# Editing an antibody Fv against a cyanobacterial peptidoglycan binding-like domain

An arginine on a loop, right beside a tyrosine, marks this site on a peptidoglycan binding-like domain-containing protein from Cyanobacteriota. The binder is an antibody Fv. Every structure and outcome here reflects a model's prediction, with nothing measured at the bench.

Target: MSAMTNIETNGKSTVSTATIPASASVQSAAVQSRGIDLPLLKLGAAGEAVRFAQQRFIANGYRIGFNGQYGPQMKAAVEHFQRNYGGLVVDGIIGENTWRVLCDGDAEFRRLGRTFRVRFQTTKYPYDVNMPELYQGSVGDAVECLQLRLYDNGFFLFIDGIFGPKTLEVVKAFQRREGLKVDGIVGVQTWRKLGE

Starting Fv: VH: QVQLVQSGAEVKKPGSSVKVSCKASGYTSRLRFINWVRQAPGQGLEWIGQINTNNGKTNYNAKFQGRVTITVDKSTTTAYMELSSLRSEDTAVYFCAGVDYGVSLFALDYWGQGTTVTVSS VL: DIQMTQSPSSLSASVGDRVTITCKASQDIYDFLAWYQQKPGKAPKFLIYYTDDRAWGVPDRFSGSGSGTDFTLTISSLQPEDFATYFCQQDYNYPRTFGQGTKLEIK

Predicted structure:
């Protein structure tokens, strides 16, 4: 641990709140002070983080809405996933451990993932739970998720939770390939492409 | 691609225990769970419980809690179900069934051939 | 526990008929529903998962539909080898529970 103290309570942080995840194993340098965790998601949440999680569940074969709203149908899918993946707490809450397996793109064979939108609706939760903005110098579980998603998208890099020069190079290459603004900053548009 | 082979039929007295084995072979690295399901004569299917083959954690149907123990021996790729304090209504065919991690999270993909357990005085 | 109720308990049909079997859950199970076929003296055979996805090698005359609490298995053109008992199973919550079965007799 070099320049930053992370405080972690089992991944119960909101966007931009830095905590030390209990499972973190690669954190050696920090810019600005604190590791950046993924937000804790549960029933009633809405935002780009919920939308990103939905993309990941759909990629795992779940038929849930794609609306950025964490409703009862999404909660059922989360609990089913936690139960059937094995080794996850079955609580319907996307915390650190559930996030890690969702961000990893190679856990199982899913060639012909059939995606099908369910007619359940979830409405009107405040759209305020977002993915963190990441840039060179960022560290934490959100950077690890970024690196896992880039690796699954065909880019070679270390999954070390540190947004260093190599991660910057890969983010720019990804942005270029996807027709995004090539700024090396992982914002809403980049996260949306990473979730696919 | 995974085969589940169970131990042979058992005849037991009330109050005793039975231990049924389920040996997995083939591409077993993708088996995450072994489930146990029974079928009494002329009846439907009843889920008993399951074991996570990687970490040994179990989930039991509350109906059998306290009488059932499910275990796995990783060195032989064999799961076991032990049911104690047997009664005549425990007479059934007992199946093991596996979930293939790489194919589906949503169903019992592979089934053993079944083991008949008869409880009679 | 989530109770699964099948209809009918048995039916007879001729080769070539369209056959429909229904399954009703006692509470919302979303789409977490599987179907199995069982022939006398054999273990169940996995047919359909997630309401309407066919297992590998299952003929396309078998189809599933439904959502929530009401589900249907349809065999669009019955074949002689389809004589069996059919079970639905919810995979939404513990304990996993099965319908009581539907015996299909070919006449």
């Amino acid at each position: 641990m070099s320049a930053m103290t992370n405080i972690e309570t089992n991944g119960k942080s909101t966007v931009s709140t830095a905590t030390i995840p209990a499972s973190a194993s690669v954190q050696s340098a920090a810019v600005q002070s604190r590791g950046i965790d993924l937000p804790l998601l549960k029933l009633g949440a809405a935002g780009e983080a919920v939308r990103f999680a939905q993309q990941r569940f759909i990629a795992n074969g779940y038929r849930i809405g794609f609306n950025g709203q964490y409703g009862p149908q999404m909660k059922a899918a989360v609990e089913h996933f936690q139960r059937n993946y094995g080794g996850l707490v079955v609580d319907g809450i996307i915390g650190e451990n559930t996030w890690r397996v969702l961000c990893d793109g190679d856990a199982e064979f899913r060639r012909l993932g059939r995606t099908f939108r369910v007619r359940f609706q979830t409405t009107k939760y405040p759209y305020d739970v977002n993915m963190p903005e990441l840039y060179q110098g960022s560290v934490g579980d959100a950077v690890e998720c970024l690196q896992l998603r880039l690796y699954d998208n065909g880019f070679f890099l270390f999954i070390d939770g540190i947004f260093g020069p190599k991660t910057l190079e890969v983010v720019k290459a990804f942005q270029r390939r996807e027709g995004l603004k090539v700024d090396g900053i992982v914002g809403v548009q980049t996260w949306r492409k990473l979730g696919e | 691609q995974v085969q589940l082979v169970q131990s042979g039929a058992e005849v037991k007295k009330p109050g005793s225990s039975v231990k049924v084995s389920c040996k997995a072979s083939g591409y077993t690295s993708r088996l995450r769970f072994i489930n146990w399901v029974r079928q009494a004569p002329g009846q439907g299917l009843e889920w008993i419980g399951q074991i996570n083959t990687n970490n040994g954690k179990t989930n039991y149907n509350a109906k059998f809690q306290g009488r059932v123990t499910i275990t796995v021996d990783k060195s032989t790729t064999t799961a076991y179900m032990e049911l104690s304090s047997l009664r005549s209504e425990d007479t059934a065919v007992y199946f093991c069934a596996g979930v293939d991690y790489g194919v589906s999270l949503f169903a019992l993909d592979y089934w053993g051939q079944g083991t008949t357990v008869t409880v009679s005085s | 526990d989530i109770q699964m109720t099948q209809s009918p308990s048995s039916l007879s049909a001729s080769v070539g008929d369209r056959v429909t079997i229904t399954c009703k859950a006692s509470q919302d199970i979303y789409d977490f529903l599987a179907w199995y076929q069982q022939k006398p003296g054999k273990a169940p055979k996995f047919l359909i998962y997630y309401t309407d996805d066919r297992a590998w090698g299952v003929p396309d005359r078998f189809s599933g539909s439904g959502s929530g609490t009401d589900f249907t298995l349809t065999i669009s053109s019955l074949q002689p080898e389809d004589f069996a008992t059919y079970f639905c199973q919810q995979d939404y919550n513990y304990p996993r529970t099965f319908g009581q079965g539907t015996k299909l007799e070919i006449k």

Numbering runs sequentially along each chain, without an antibody numbering scheme. Each step edits the best design so far, called the reference, and is compared with it.

At the start, the light chain meets target Y62 and R63 on the loop, and A76, H80, R83 and N84 along a helix. The heavy chain adds F33 against target N84, and F106 against target Y62 and H80.

## Step 1: heavy-chain F106L and light-chain Y30N

With heavy-chain F106L and light-chain Y30N, predicted binding is weaker. In the reference, F106 in CDR-H3 rests against target Y62 and H80, while Y30 in CDR-L1 covers target Q73 and A76. The variant cannot be placed reliably. Losing two rings plausibly costs buried surface, though their shares cannot be separated.

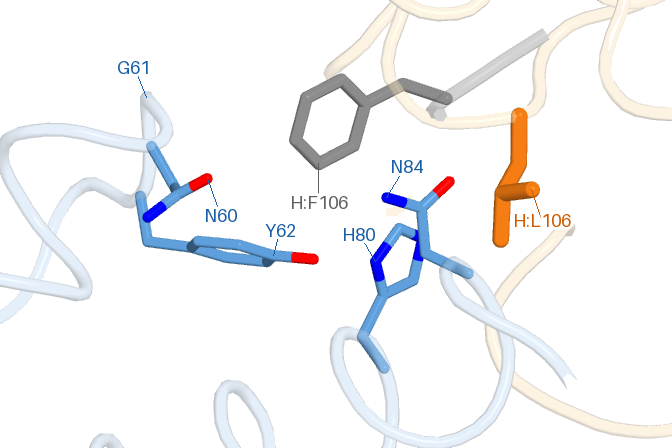
Heavy-chain F106L near target Y62, H80 and N84, with the old side chain gray, the new one orange and target residues blue. In every panel, a dashed line is a polar contact in that particular model; some don't hold up in repeat predictions, and the text doesn't count them.

## Step 2: light-chain F32L and Y50L

Light-chain F32L with Y50L is predicted to bind far worse. F32 in CDR-L1 normally lies against target Y62 and H80. Y50 in CDR-L2 contacts target Y62 and R63 and makes backbone-involving hydrogen bonds with that arginine. No dependable pose emerges. Leucine is hydrophobic too, but it offers neither a flat face nor a hydroxyl.

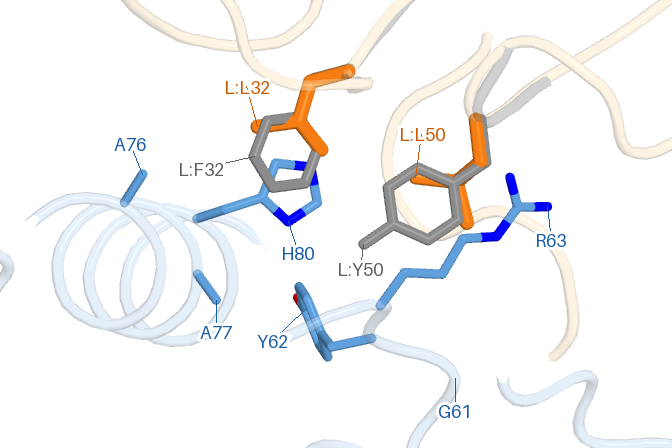
Light-chain F32L and Y50L laid onto the reference pose, near target Y62, R63 and H80.

## Step 3: light-chain F32A

Light-chain F32A alone is predicted to be strongly deleterious. The model no longer settles on a complex, and the loss now traces to one position. A methyl group probably cannot fill the space that the ring occupies against target Y62 and H80.

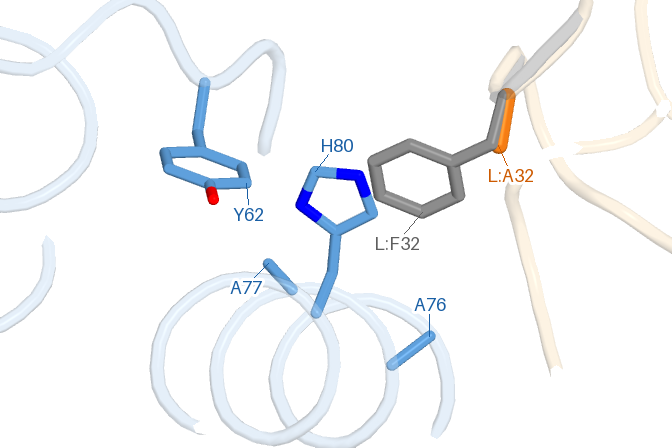
Light-chain F32A laid onto the reference pose, beside target Y62, A76, A77 and H80.

## Step 4: heavy-chain K57F and light-chain Y50W

Heavy-chain K57F and light-chain Y50W together increase predicted affinity, and both enter the reference. K57 in CDR-H2 has no lasting contact, whereas F57 lies over target G86 and G87. Glycines leave their backbone exposed, which suits a flat ring. Heavy-chain N55 also gains a hydrogen bond to the target Y85 backbone.

Light-chain W50 keeps the contacts with target Y62 and R63 but trades its hydrogen bond to the R63 backbone for one to the G61 backbone. This step cannot assign the gain to either edit.

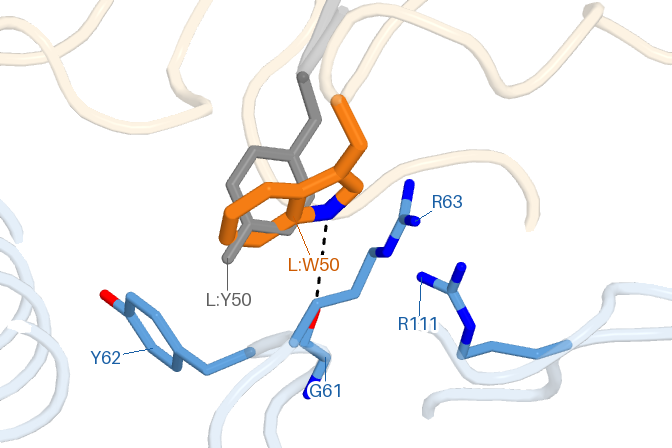
Light-chain Y50W beside target G61, Y62 and R63.

## Step 5: heavy-chain N55K and light-chain D52E

After heavy-chain N55K and light-chain D52E, the Fv is much less likely to bind, by the model. N55 in CDR-H2 supplies that bond to the target Y85 backbone, and D52 in CDR-L2 forms salt bridges with target R63 and R117. The variant's placement is uncertain. Both replacements are longer and might overshoot their partners, but either could be responsible.

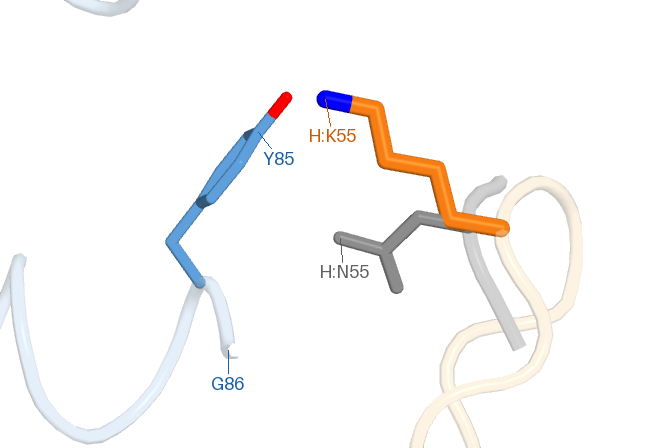
Heavy-chain N55K laid onto the reference pose, next to target Y85 and G86.

## Step 6: heavy-chain Y101E and light-chain D52N

The pairing of heavy-chain Y101E and light-chain D52N is predicted to be neutral, so the reference stays. In CDR-H3, E101 still touches target F109 but loses the tyrosine's hydrogen bond to target N60. Heavy-chain L105 also comes against F109. Light-chain N52 replaces the salt bridges with a hydrogen bond to target R63. A charge at 52 seems dispensable here, unless the changes offset each other.

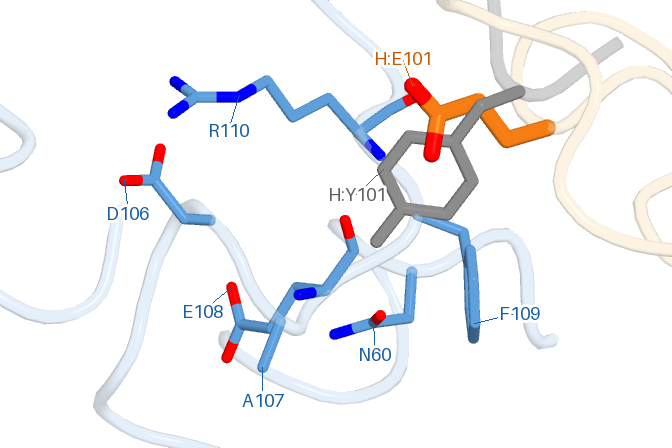
Heavy-chain Y101E near target N60, D106 and F109.

## Step 7: light-chain D91G

Predicted affinity decreases with light-chain D91G, and the edit is set aside. In this reference, D91 in CDR-L3 hydrogen-bonds to target H80 through both backbone and side chain. Glycine keeps only the backbone bond. Light-chain Y94 gains contact with target N84, apparently too little to compensate.

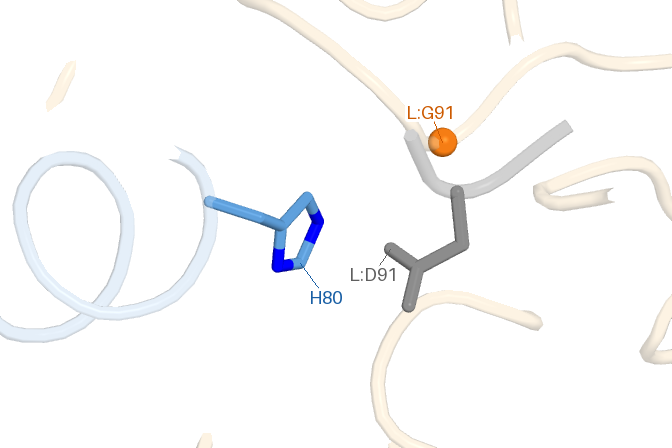
Light-chain D91G beside target H80.

## Step 8: heavy-chain L105G and light-chain W50Y

Heavy-chain L105G with light-chain W50Y is predicted to bind better, and this becomes the reference. L105 in CDR-H3 leans on target Y62, while G105 only grazes target G61. The restored light-chain Y50 again bonds to the backbone of target R63 instead of G61. Light-chain Y92 loses contact with target A76.

Glycine may give CDR-H3 room to settle, or tyrosine may suit the target loop better. The paired change leaves this open.

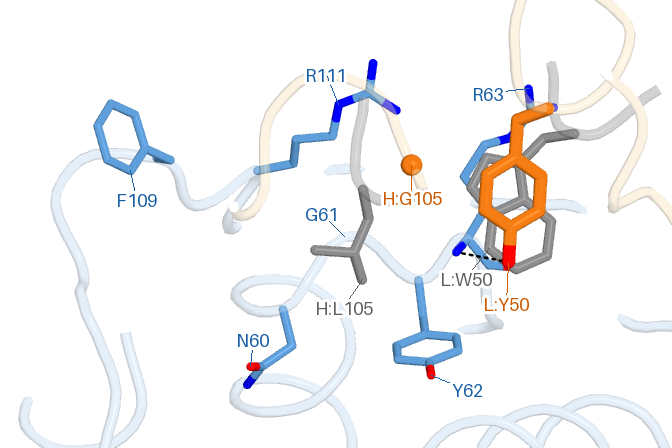
Light-chain W50Y and heavy-chain L105G around target G61, Y62 and R63.

## Step 9: light-chain N93G

Light-chain N93G leaves predicted binding about the same and is not kept. N93 in CDR-L3 lies along target R83 and hydrogen-bonds to it, whereas glycine scarcely reaches it. Neighbouring light-chain Y92 picks up contact with target A76 and a hydrogen bond to target E79, which may balance the loss.

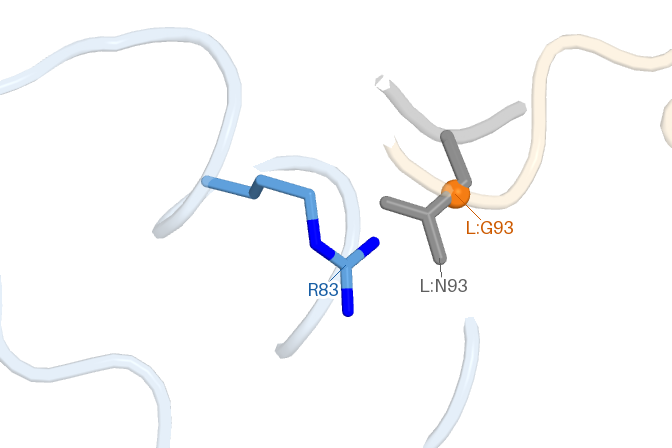
Light-chain N93G next to target R83.

## Step 10: heavy-chain F57L

Heavy-chain F57L makes predicted binding weaker. Phenylalanine spans target G86 and G87, but leucine reaches only G86. Heavy-chain N52 also loses its hydrogen bond to the target Y85 backbone. This isolated edit suggests that the ring's breadth matters over the glycine pair.

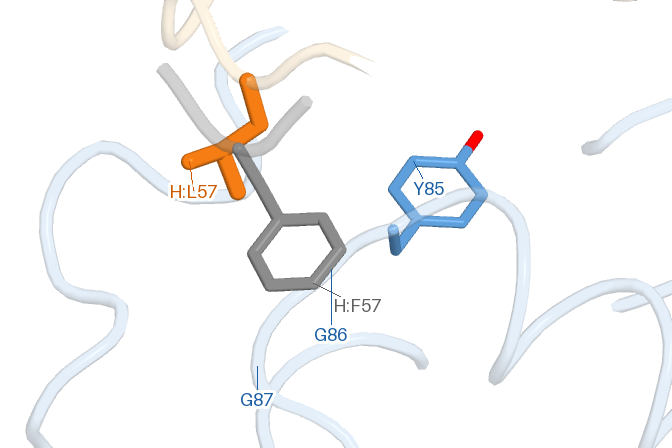
Heavy-chain F57L by target Y85, G86 and G87.

## Step 11: light-chain D91G

Light-chain D91G, applied to the current reference, is predicted to be beneficial and is carried forward. Here D91 bonds to target H80 only through its backbone, which glycine also does. Unlike in step 7, there is no side-chain bond to lose, which may explain the reversal.

The Fv also repositions. Heavy-chain V103 gains contact with target F81 and a backbone hydrogen bond to target N84. Heavy-chain N55 moves its bond from the backbone of target Y85 to that of G86, and heavy-chain F106 leaves target Y62 and H80. The benefit may come from this new seating.

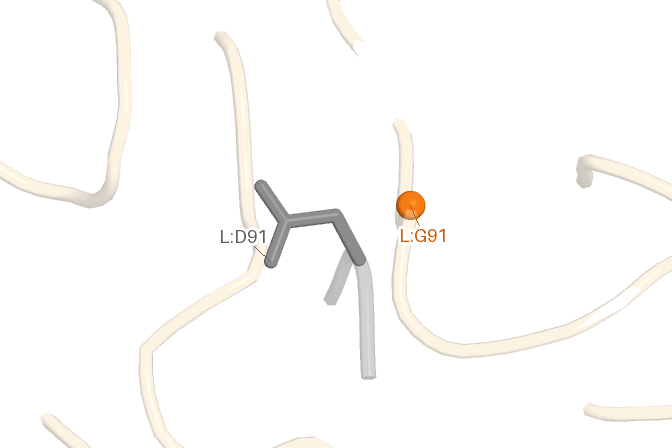
Light-chain D91G, with no target residue close enough to be drawn.

## Step 12: light-chain Y50W

With light-chain Y50W on its own, the Fv is predicted to bind worse, so tyrosine stays. Tryptophan again swaps the bond to the target R63 backbone for one to G61, and the pose moves. Heavy-chain N55 gains a bond to the target Y85 backbone and heavy-chain V103 gains contact with target N84. However, N55 no longer rests against Y85, heavy-chain S104 loses its packing against target N60, and light-chain Y94 loses its bond to the N84 backbone.

The larger ring seems to fit less well. This hints that K57F drove the gain in step 4, although the background differs.

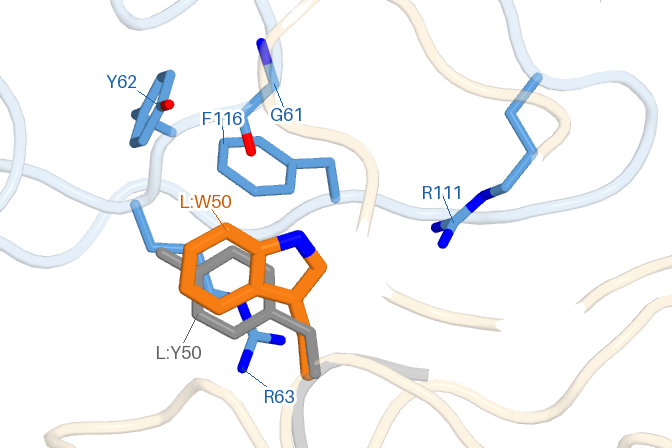
Light-chain Y50W near target G61, Y62 and R63, with the old binder laid onto the new pose.

## Step 13: heavy-chain F57R

Predicted affinity drops sharply with heavy-chain F57R. Like leucine, arginine contacts target G86 but misses G87. The binder shifts, and heavy-chain N55 loses both its contact with target Y85 and its bond to the G86 backbone. A flexible, charged side chain appears to be a poor cover for these glycines.

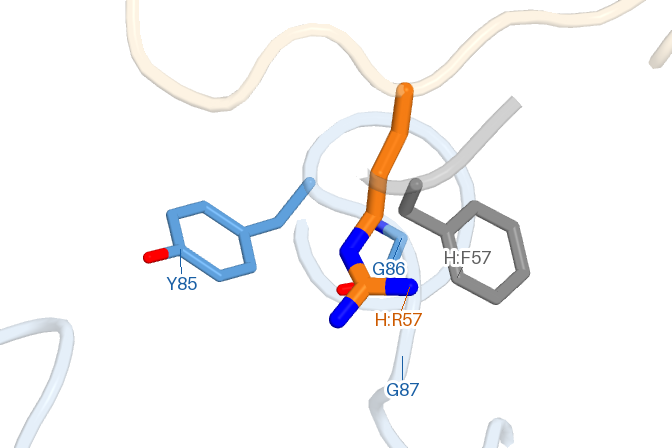
Heavy-chain F57R near target Y85, G86 and G87.

## Step 14: heavy-chain R32H and light-chain F32L

Combining heavy-chain R32H with light-chain F32L makes binding far less likely, by the model. Heavy-chain R32 in CDR-H1 only brushes target D106, while light-chain F32 still sits against target Y62 and H80. The model finds no convincing arrangement for the variant. Steps 2 and 3 make the missing phenylalanine the likelier cause, though R32H may contribute.

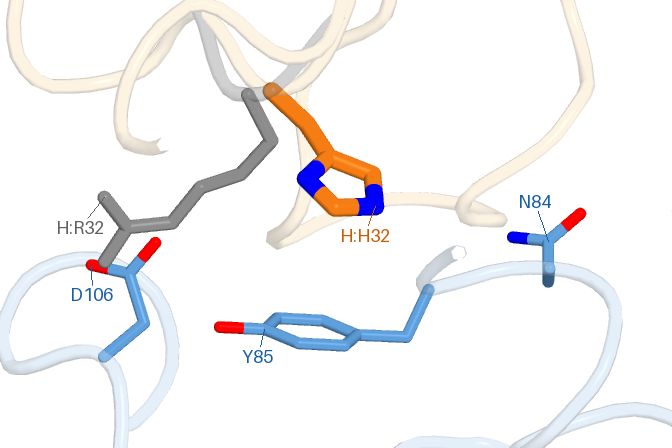
Heavy-chain R32H laid onto the reference pose, near target N84, Y85 and D106.

## Step 15: heavy-chain G102H and light-chain N93D

Heavy-chain G102H plus light-chain N93D is predicted to be deleterious and is not kept. In CDR-H3, G102 hardly meets target F109, whereas H102 rests against it and makes a backbone hydrogen bond to target R114. Light-chain D93 turns the hydrogen bond with target R83 into a salt bridge.

As the pose changes, further contacts form with target N60, G61 and Y85. However, heavy-chain V103 loses its contact with target F81 and its bond to N84, and heavy-chain N55 no longer rests on target Y85. The new interactions seem not to repay those losses.

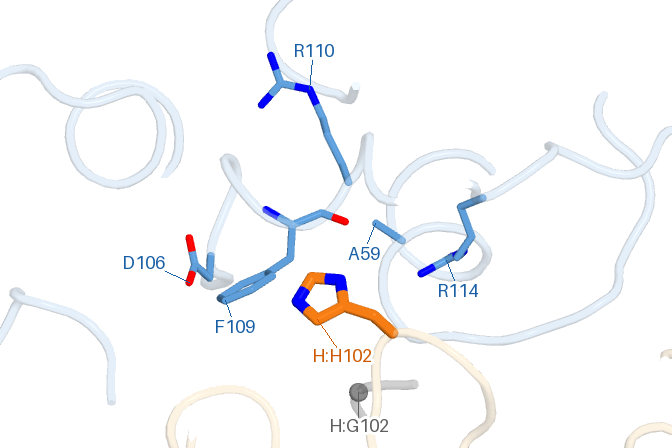
Heavy-chain G102H near target F109 and R114, with the old binder laid onto the new pose.

## The resulting design

The best design is the reference from step 11, carrying heavy-chain K57F and L105G and light-chain D91G. It is predicted to bind far better than the starting Fv, with moderate confidence in the modelled interface.

Final Fv: VH: QVQLVQSGAEVKKPGSSVKVSCKASGYTSRLRFINWVRQAPGQGLEWIGQINTNNGFTNYNAKFQGRVTITVDKSTTTAYMELSSLRSEDTAVYFCAGVDYGVSGFALDYWGQGTTVTVSS VL: DIQMTQSPSSLSASVGDRVTITCKASQDIYDFLAWYQQKPGKAPKFLIYYTDDRAWGVPDRFSGSGSGTDFTLTISSLQPEDFATYFCQQGYNYPRTFGQGTKLEIK

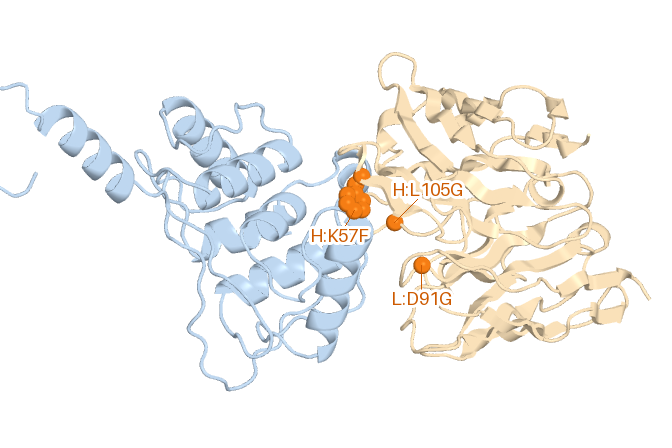
The whole final complex, with the target pale blue, the binder pale orange and side chains that differ from the start as orange spheres.

## What this target wants

The predictions favor aromatic rings in three places. Light-chain F32 lies against target Y62 and H80, and every variant replacing it fares far worse. Light-chain Y50 meets target Y62 and R63, where it is preferred to tryptophan. Heavy-chain F57 covers target G86 and G87 better than leucine or arginine does.

Polar partners surround these rings. Light-chain D31 and D52 pair with target R63, light-chain Y92, N93, Y94 and R96 engage target R83 and N84, and heavy-chain N52 and N55 bond to the backbone of target Y85 and G86. Some of these appear flexible, since variants with light-chain D52N or N93G hold level.

The favored pose has glycine at heavy-chain 105 and light-chain 91, with heavy-chain V103 against target F81, Y85 and V101. Glycine at 91 is predicted to help only in the background where the aspartate side chain has no bond to target H80. The predictions argue against shrinking the three rings, putting a charge over the glycine pair, or adding contacts that pull CDR-H3 away from target F81 and N84.